User: What chemical problem does this site on the Clp R domain-containing protein from Pentapetalae pose for a nanobody?

Expert: The site is mostly helical, and it puts a tyrosine and valines beside glutamates and a lysine. A binder has to cover the nonpolar patches without burying charged groups that lack a partner. All structures and binding effects discussed here come from computation, with no measurement behind them.

User: Here are the sequences, each numbered sequentially along its chain rather than by an antibody scheme.

Target: MKHNRKENKSRKITHKTNEAIAGAYERATSLGHAQFTLLQLAVSLISDSQGIFYQAISNSDCGSAAQYVDGVFHQALKKLPAQSPAPNQVRASYSLIKAIRRAQAVQQSRGDTHLAVDQLILGLLEDSQITDLLEEVGVTPAKVKFEVEMLRGKEGKKVESASGGHYISSIKIIWD

Starting nanobody: EVQLVESGGGLVQAGGSLRLSCVASGITRKPRLMAWYRQPPGNERDWVATIYLDATFYADSVKGRFTVSRDNAKNTLYLQMNSLEPEDTATYYCWDARNKIWGQGTLVTVSS

A model of the two together, with the target as the first chain:
């Protein structure tokens, strides 16, 4: 099997994944944050009330839990270091890179050609800052993980629509 | 063990006011998000108000009439309820989200 990360094609992402990451990066730049972290991504994912993260949290707890998660992530976002004027380019934090790598590992183990949003969420749920914030509002990270896996497993979809081969590198996240 | 004890409920006429208290004890982790819920007779438990740090959130039915606040030194959550209506009749429960603990409830009855 190929050992080069580029040869594994793990950098291809779905349109929805690209939208989430691009929206999170734009939020980091517009707020002048010094780094692009898991928090901007978490906010991007929870803000889509039709998205998997919102649904998984709602399924793991009462229906209002997802909006509390949105609130706690925004409060944490306010504490991130920011610059004025905003930096020309916002670098990815180590924790964000690790989360994306964890998501890519899940992608590869499932044989998926594209990194999907659910895999990104699974990578996010291994980060202690994210899980601590979920706990603050009464959301159990293990239950959320279970619900994410149930949503994928019940739908049985390992194929994702590849409407134009998006690449994670096209969002200017530092890799390798 | 963490316990939440509500108090301040009672019978009040429409247009009146009550202040509910919820005292937390046995805390192993400091509460972060706390909320008030209410359960009208024969109905499901409904969200009323939430406090997280210095941010407050309210159900539309209580906005402008109810105020949630807390005193962290006393580990006490408050709900000031003004301009009470008969539809506010319910058992009111305190919720500590981080510790996943409900209080036992305090009954509020608003007569017309």
């Amino acid at each position: 099997m190929k050992h080069n990360r580029k040869e594994n094609k793990s950098r291809k992402i779905t349109h929805k994944t690209n939208e989430a990451i691009a929206g999170a990066y734009e939020r980091a730049t517009s707020l002048g944050h010094a780094q692009f972290t898991l928090l901007q991504l978490a906010v991007s994912l929870i803000s889509d009330s039709q998205g998997i993260f919102y649904q998984a949290i709602s399924n793991s707890d009462c229906g209002s839990a997802a909006q509390y998660v949105d609130g706690v992530f925004h409060q944490a976002l306010k504490k991130l270091p920011a610059q004025s004027p905003a930096p020309n380019q916002v670098r990815a934090s180590y924790s964000l890179i690790k989360a994306i790598r964890r998501a890519q590992a899940v992608q590869q183990s499932r044989g998926d050609t594209h990194l999907a949003v659910d895999q990104l969420i699974l990578g996010l749920l291994e980060d202690s800052q994210i899980t601590d914030l979920l706990e603050e509002v009464g959301v159990t990270p293990a239950k959320v993980k279970f619900e994410v896996e149930m949503l994928r497993g019940k739908e049985g979809k390992k194929v994702e629509s590849a409407s134009g081969g998006h690449y994670i590198s096209s969002i200017k996240i530092i890799w390798d | 063990e963490v316990q939440l004890v509500e108090s301040g409920g009672g019978l009040v006429q429409a247009g009146g006011s009550l202040r509910l208290s919820c005292v937390a004890s046995g805390i192993t982790r400091k509460p972060r998000l706390m909320a008030w819920y209410r359960q009208p007779p024969g109905n499901e438990r409904d969200w009323v108000a939430t406090i997280y740090l210095d941010a407050t959130f309210y159900a539309d039915s209580v906005k402008g009439r109810f105020t949630v606040s807390r005193d962290n030194a006393k580990n006490t959550l408050y709900l000031q309820m003004n301009s009470l209506e008969p539809e506010d009749t319910a058992t009111y429960y305190c919720w500590d989200a981080r510790n996943k603990i409900w209080g036992q409830g305090t009954l509020v009855t608003v007569s017309s």

How do they meet?

Expert: The nanobody's L33 and T50 rest against target Y68, while its L33 and A97 touch target V137. Its Y52 lies on target V72. Target E136 takes a hydrogen bond from Y52, a salt bridge from R32 and a contact from R98. Each mutation is in the nanobody, and each variant is compared with the baseline, the best design so far.

User: What does L33A do in CDR1?

Expert: It gives a large predicted gain and becomes the baseline. Leucine touches target Y68 and V137. Alanine keeps only the V137 contact, but the pose shifts and its backbone hydrogen-bonds to that of target E136. Nanobody W47 now reaches target S64 and Q67, and Y52 settles against E136 as R98 leaves it. The smaller side chain probably lets the backbones approach closely enough to pair.

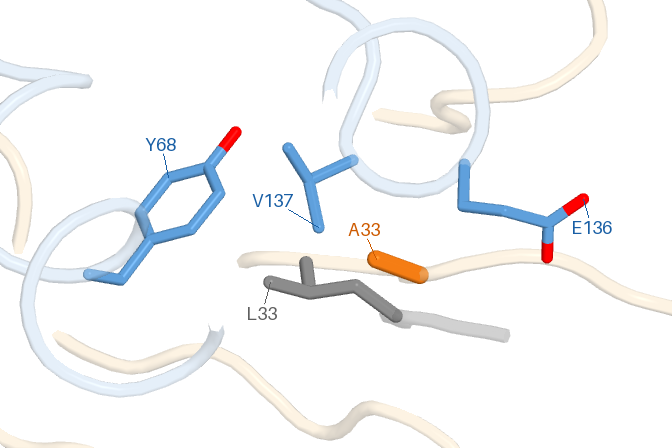
L33A beside target Y68, E136 and V137, with the old side chain in gray, the new one in orange and target residues in blue. In every panel, a dashed line is a polar contact in that particular model; the text follows the consensus of the predictions, so the two can differ.

User: And L53D, in CDR2?

Expert: Predicted affinity is essentially unchanged, so the baseline stays. Leucine has no consistent target contact, and aspartate only grazes target K79. The salt bridge to target E136 passes from nanobody R32 to R98, R32 sits near the like-charged K79, and A33 loses its backbone bond and its contact with target V137. These changes may roughly cancel.

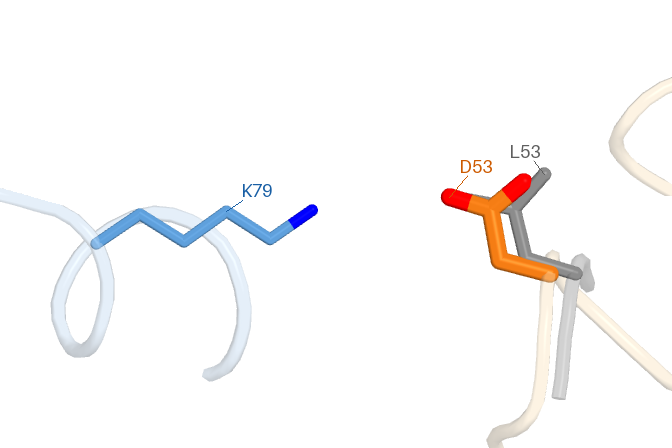
L53D with target K79.

User: What about Y52H, in the same loop?

Expert: The predicted effect is neutral, and tyrosine stays. Histidine reproduces its contacts, lying against target V72 and E136 and hydrogen-bonding to E136. Either ring seems able to offer a flat face together with a hydrogen-bond donor.

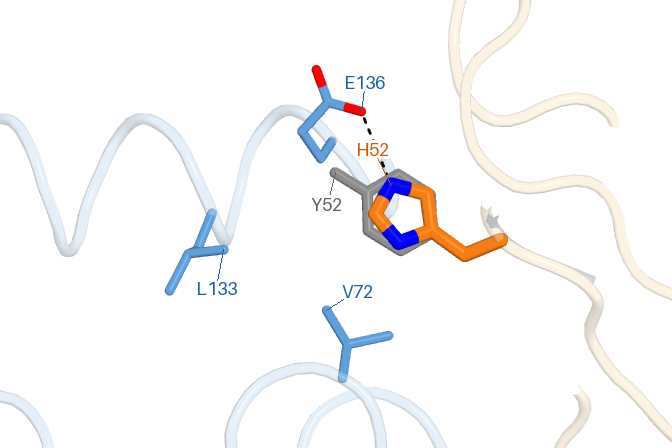
Y52H near target V72, L133 and E136.

User: How does M34Q in CDR1 fare?

Expert: Predicted affinity increases, and Q34 joins A33 in the baseline. Neither methionine nor glutamine holds a contact with the target. Nanobody W47 loses a backbone hydrogen bond to target S64, and W95 loses its contact with target C62, so the contacts do not explain the improvement.

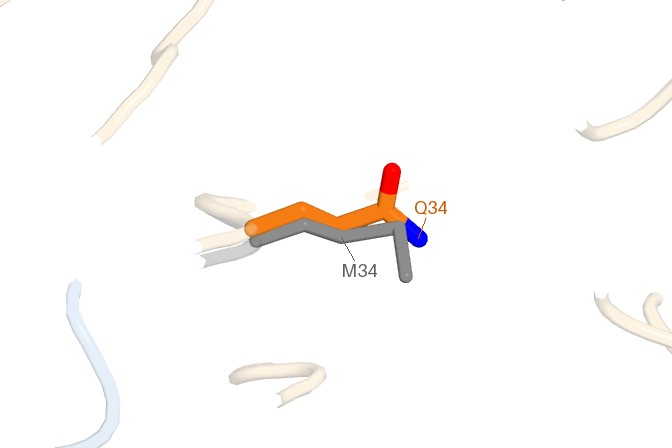
M34Q, with no target residue close enough to be drawn.

User: What does L53D do on this baseline?

Expert: Here it brings a predicted loss and is dropped. Like leucine, the aspartate finds no lasting partner. Nanobody Y52 trades its packing on target E136 for V137, and A33 loses its backbone bond to E136. That bond may be the cost, although its loss was tolerated before Q34 was present.

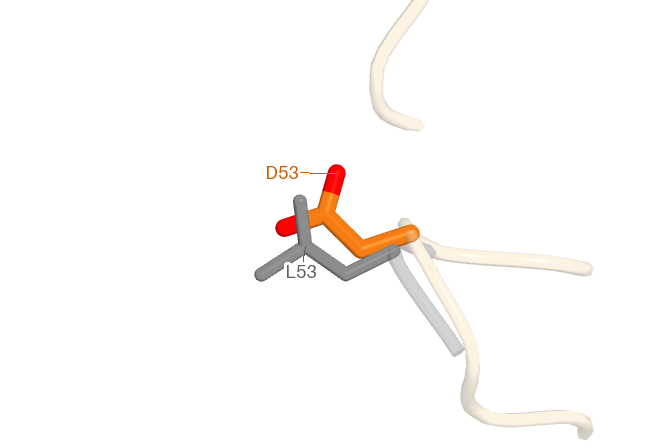
L53D, with no target residue within drawing range.

User: What happens with F57T in CDR2?

Expert: The predicted effect is strongly negative. Phenylalanine spreads over target Y68, G71 and V72, whereas the threonine variant cannot be placed reliably on the target. Glycine leaves an open stretch of helix surface that suits a broad ring, and threonine is probably too short to cover it.

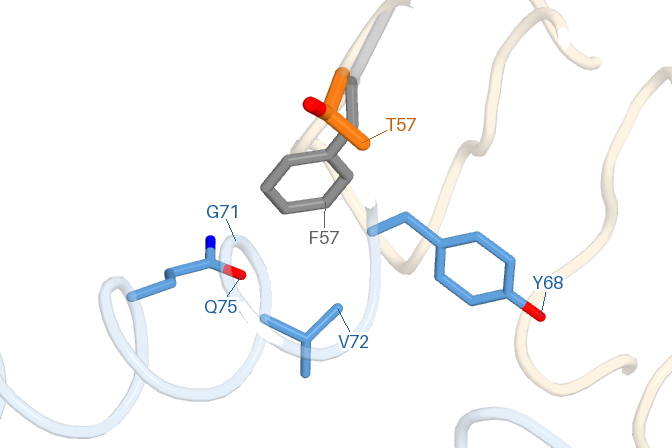
F57T laid onto the earlier design's pose, with target Y68, G71, V72 and Q75.

User: And Y52N?

Expert: Predicted affinity decreases sharply, and no dependable binding arrangement emerges. Tyrosine contacts target V72 and E136 and hydrogen-bonds to the latter. Asparagine can donate a hydrogen bond too, but since histidine is tolerated, the likely missing feature is the reach and surface of a ring.

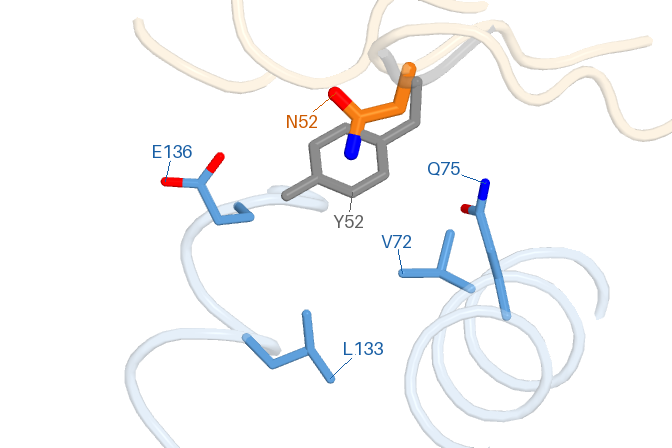
Y52N overlaid on the earlier design's pose, near target V72, Q75, L133 and E136.

User: What does A97S do in CDR3?

Expert: It causes a large predicted loss. Serine keeps alanine's contact with target V137 and adds a hydrogen bond to the backbone of target E136, while nanobody W95 regains target C62. The contacts alone do not account for the result. Perhaps space is tight, or the new bond fails to repay the cost of stripping water from a hydroxyl.

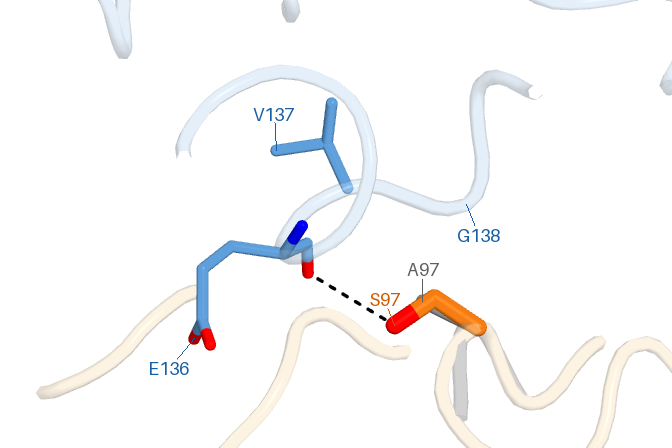
A97S beside target E136, V137 and G138.

User: What about A33H in CDR1 together with W95L and K100W in CDR3?

Expert: The predicted effect is very negative, and the complex cannot be modelled with confidence. In the baseline, A33 pairs with the backbone of target E136 and touches V137, and W95 covers target V137 and G138. Nanobody K100 forms a salt bridge with target E135, rests on G138 and hydrogen-bonds to T140. The variant adds bulk at one position, shrinks an aromatic at another and removes a charge, so no single mutation can be blamed.

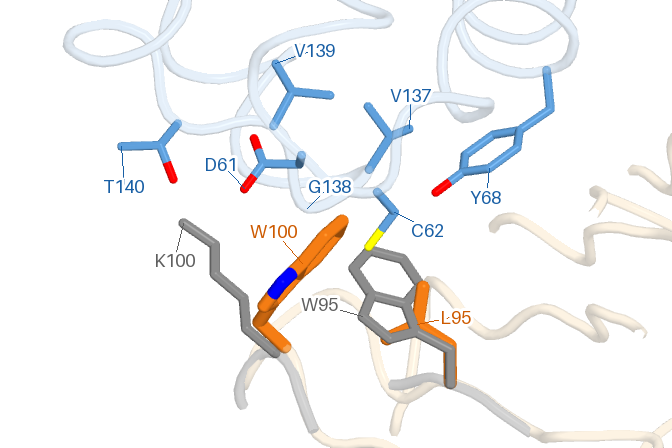
K100W and W95L laid onto the earlier design's pose, with target residues including Y68, V137, G138 and T140.

User: How does R32F in CDR1 turn out?

Expert: Predicted affinity falls steeply, with no trustworthy placement of the nanobody. Arginine lies along target E135 and E136 and forms a salt bridge with E136. Phenylalanine offers bulk without charge, which probably suits these two carboxylates poorly.

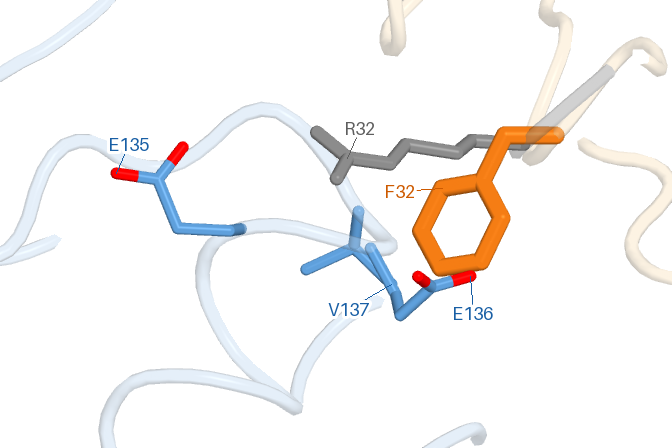
R32F superimposed on the earlier design's pose, beside target E135, E136 and V137.

User: And T50S in CDR2?

Expert: The result is a large predicted loss. Threonine sits against target Y68, and with serine the binding arrangement becomes uncertain. Serine retains the hydroxyl but lacks the methyl, which suggests that this small nonpolar group matters for the fit against the ring.

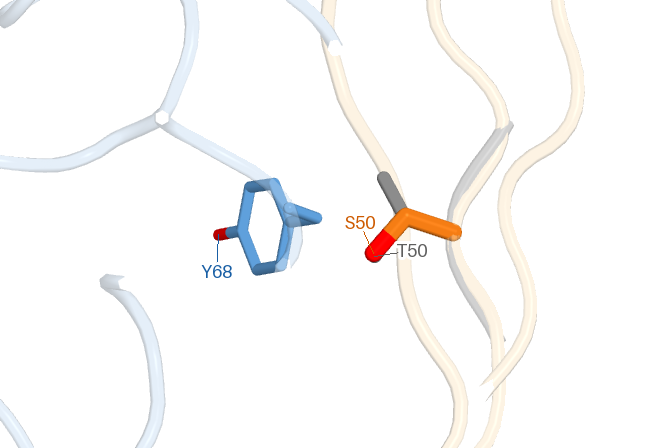
T50S placed on the earlier design's pose, with target Y68.

User: What about combining L53D and A59P in CDR2 with A97G in CDR3?

Expert: Together they give a predicted gain, and all three enter the baseline. D53 now forms a salt bridge with target K79, where leucine had no partner. Position 59 stays clear of the target as either alanine or proline. G97 gives up alanine's packing on target V137 and only brushes the stretch from E135 to G138. Nanobody Y37 gains a hydrogen bond to target Y68 and Y52 reaches target Q75, though R32 comes near the like-charged K79. The nanobody may be seated more closely, but this variant alone cannot divide the credit.

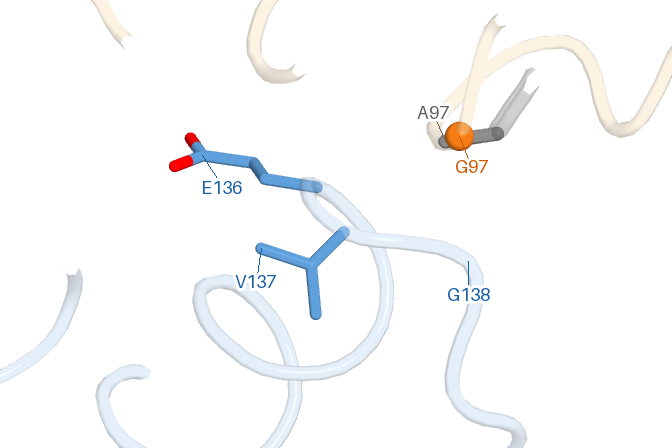
A97G beside target E136, V137 and G138.

User: What if G97A restores the alanine?

Expert: Predicted affinity decreases greatly, so glycine stays. Alanine presses on target V137 again, but the Y37 bond to target Y68 and the Y52 contact with target Q75 disappear, even as R32 moves away from K79. This isolates glycine as important alongside D53 and P59. Even a methyl may hold the loop too far from the target, which would also fit the serine result.

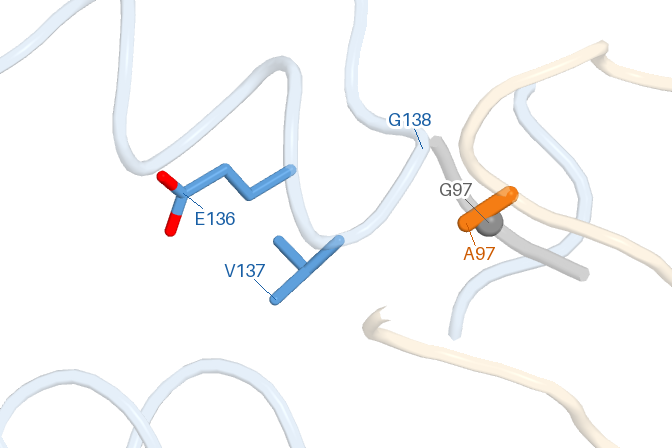
G97A with target E136, V137 and G138.

User: What does A33I do?

Expert: Its predicted effect is strongly negative. Isoleucine touches target Y68 and V137, as the original leucine does, and lacks alanine's backbone bond to target E136. Nanobody Y52 loses both its bond and its packing with E136, and K100 leaves target G138, although R98 gains a salt bridge to E136. As with leucine, bulk here seems to keep the backbones apart.

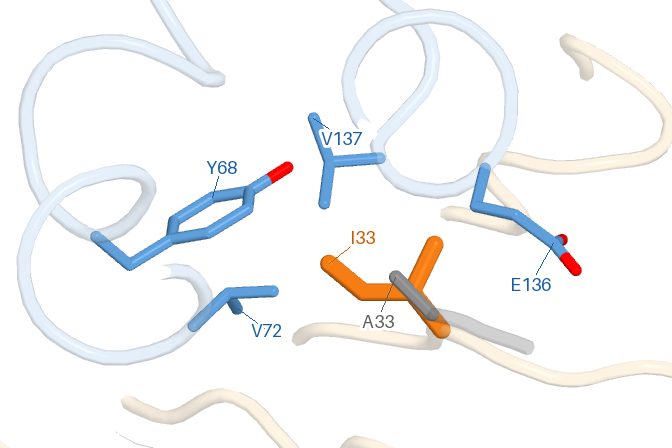
A33I among target Y68, V72, E136 and V137.

User: And G97D?

Expert: A large predicted loss follows, and the variant has no reliable docked position. Glycine just skims target E135 through G138. Aspartate would probably crowd that tight space and bring negative charge close to two glutamates.

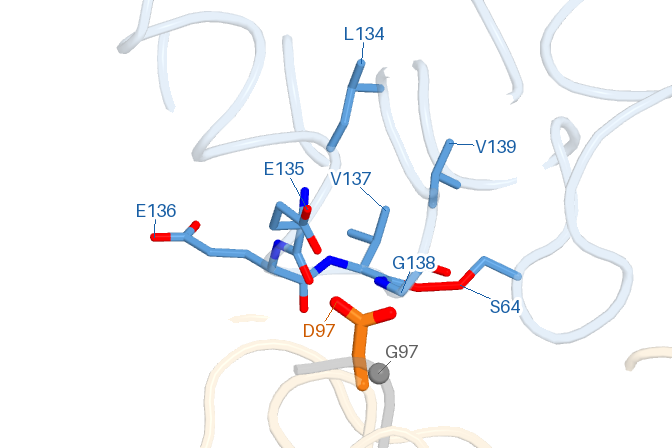
G97D laid onto the earlier design's pose, with target residues including E135, E136, V137 and G138.

User: Which design is best overall?

Expert: It is the one carrying L33A, M34Q, L53D, A59P and A97G, with a large predicted gain over the start and a confidently modelled interface.

Its sequence is: EVQLVESGGGLVQAGGSLRLSCVASGITRKPRAQAWYRQPPGNERDWVATIYDDATFYPDSVKGRFTVSRDNAKNTLYLQMNSLEPEDTATYYCWDGRNKIWGQGTLVTVSS

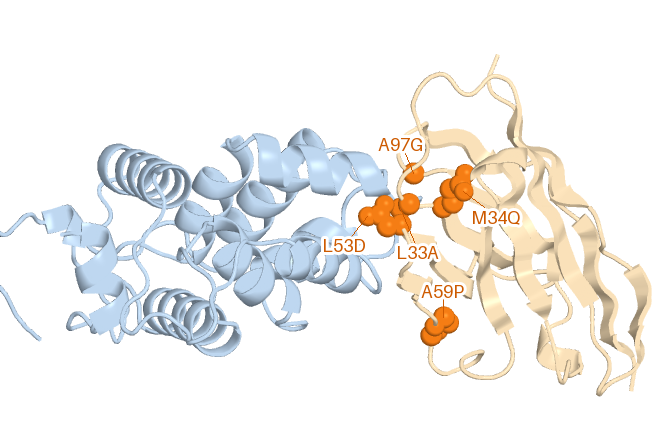
The whole final complex, with the target in pale blue, the nanobody in pale orange and the side chains that differ from the start as orange spheres.

User: What does this target want from a binder?

Expert: The predictions favor a close approach to target E135 through G138, with alanine at nanobody position 33 allowing a backbone bond to E136, and glycine at 97. They favor positive charge facing the glutamates: R32 at E136 and, on the evidence of its contacts, K100 at E135.

Over target Y68, G71 and V72, they favor a broad aromatic at 57, threonine against Y68 at 50, and a hydrogen-bonding ring, tyrosine or histidine, at 52 between V72 and E136. Framework residues Y37, W47 and W102 extend the interface toward target G63, Q67 and Y68. D53 pairs with target K79, but is favored only in combination with P59 and G97. Q34 is favored for reasons the contacts leave open, and P59's own contribution is unknown.

The predictions disfavor bulk at 33, added side chains at 97, a nonpolar ring in place of R32, and trimming T50, F57 or the ring at 52.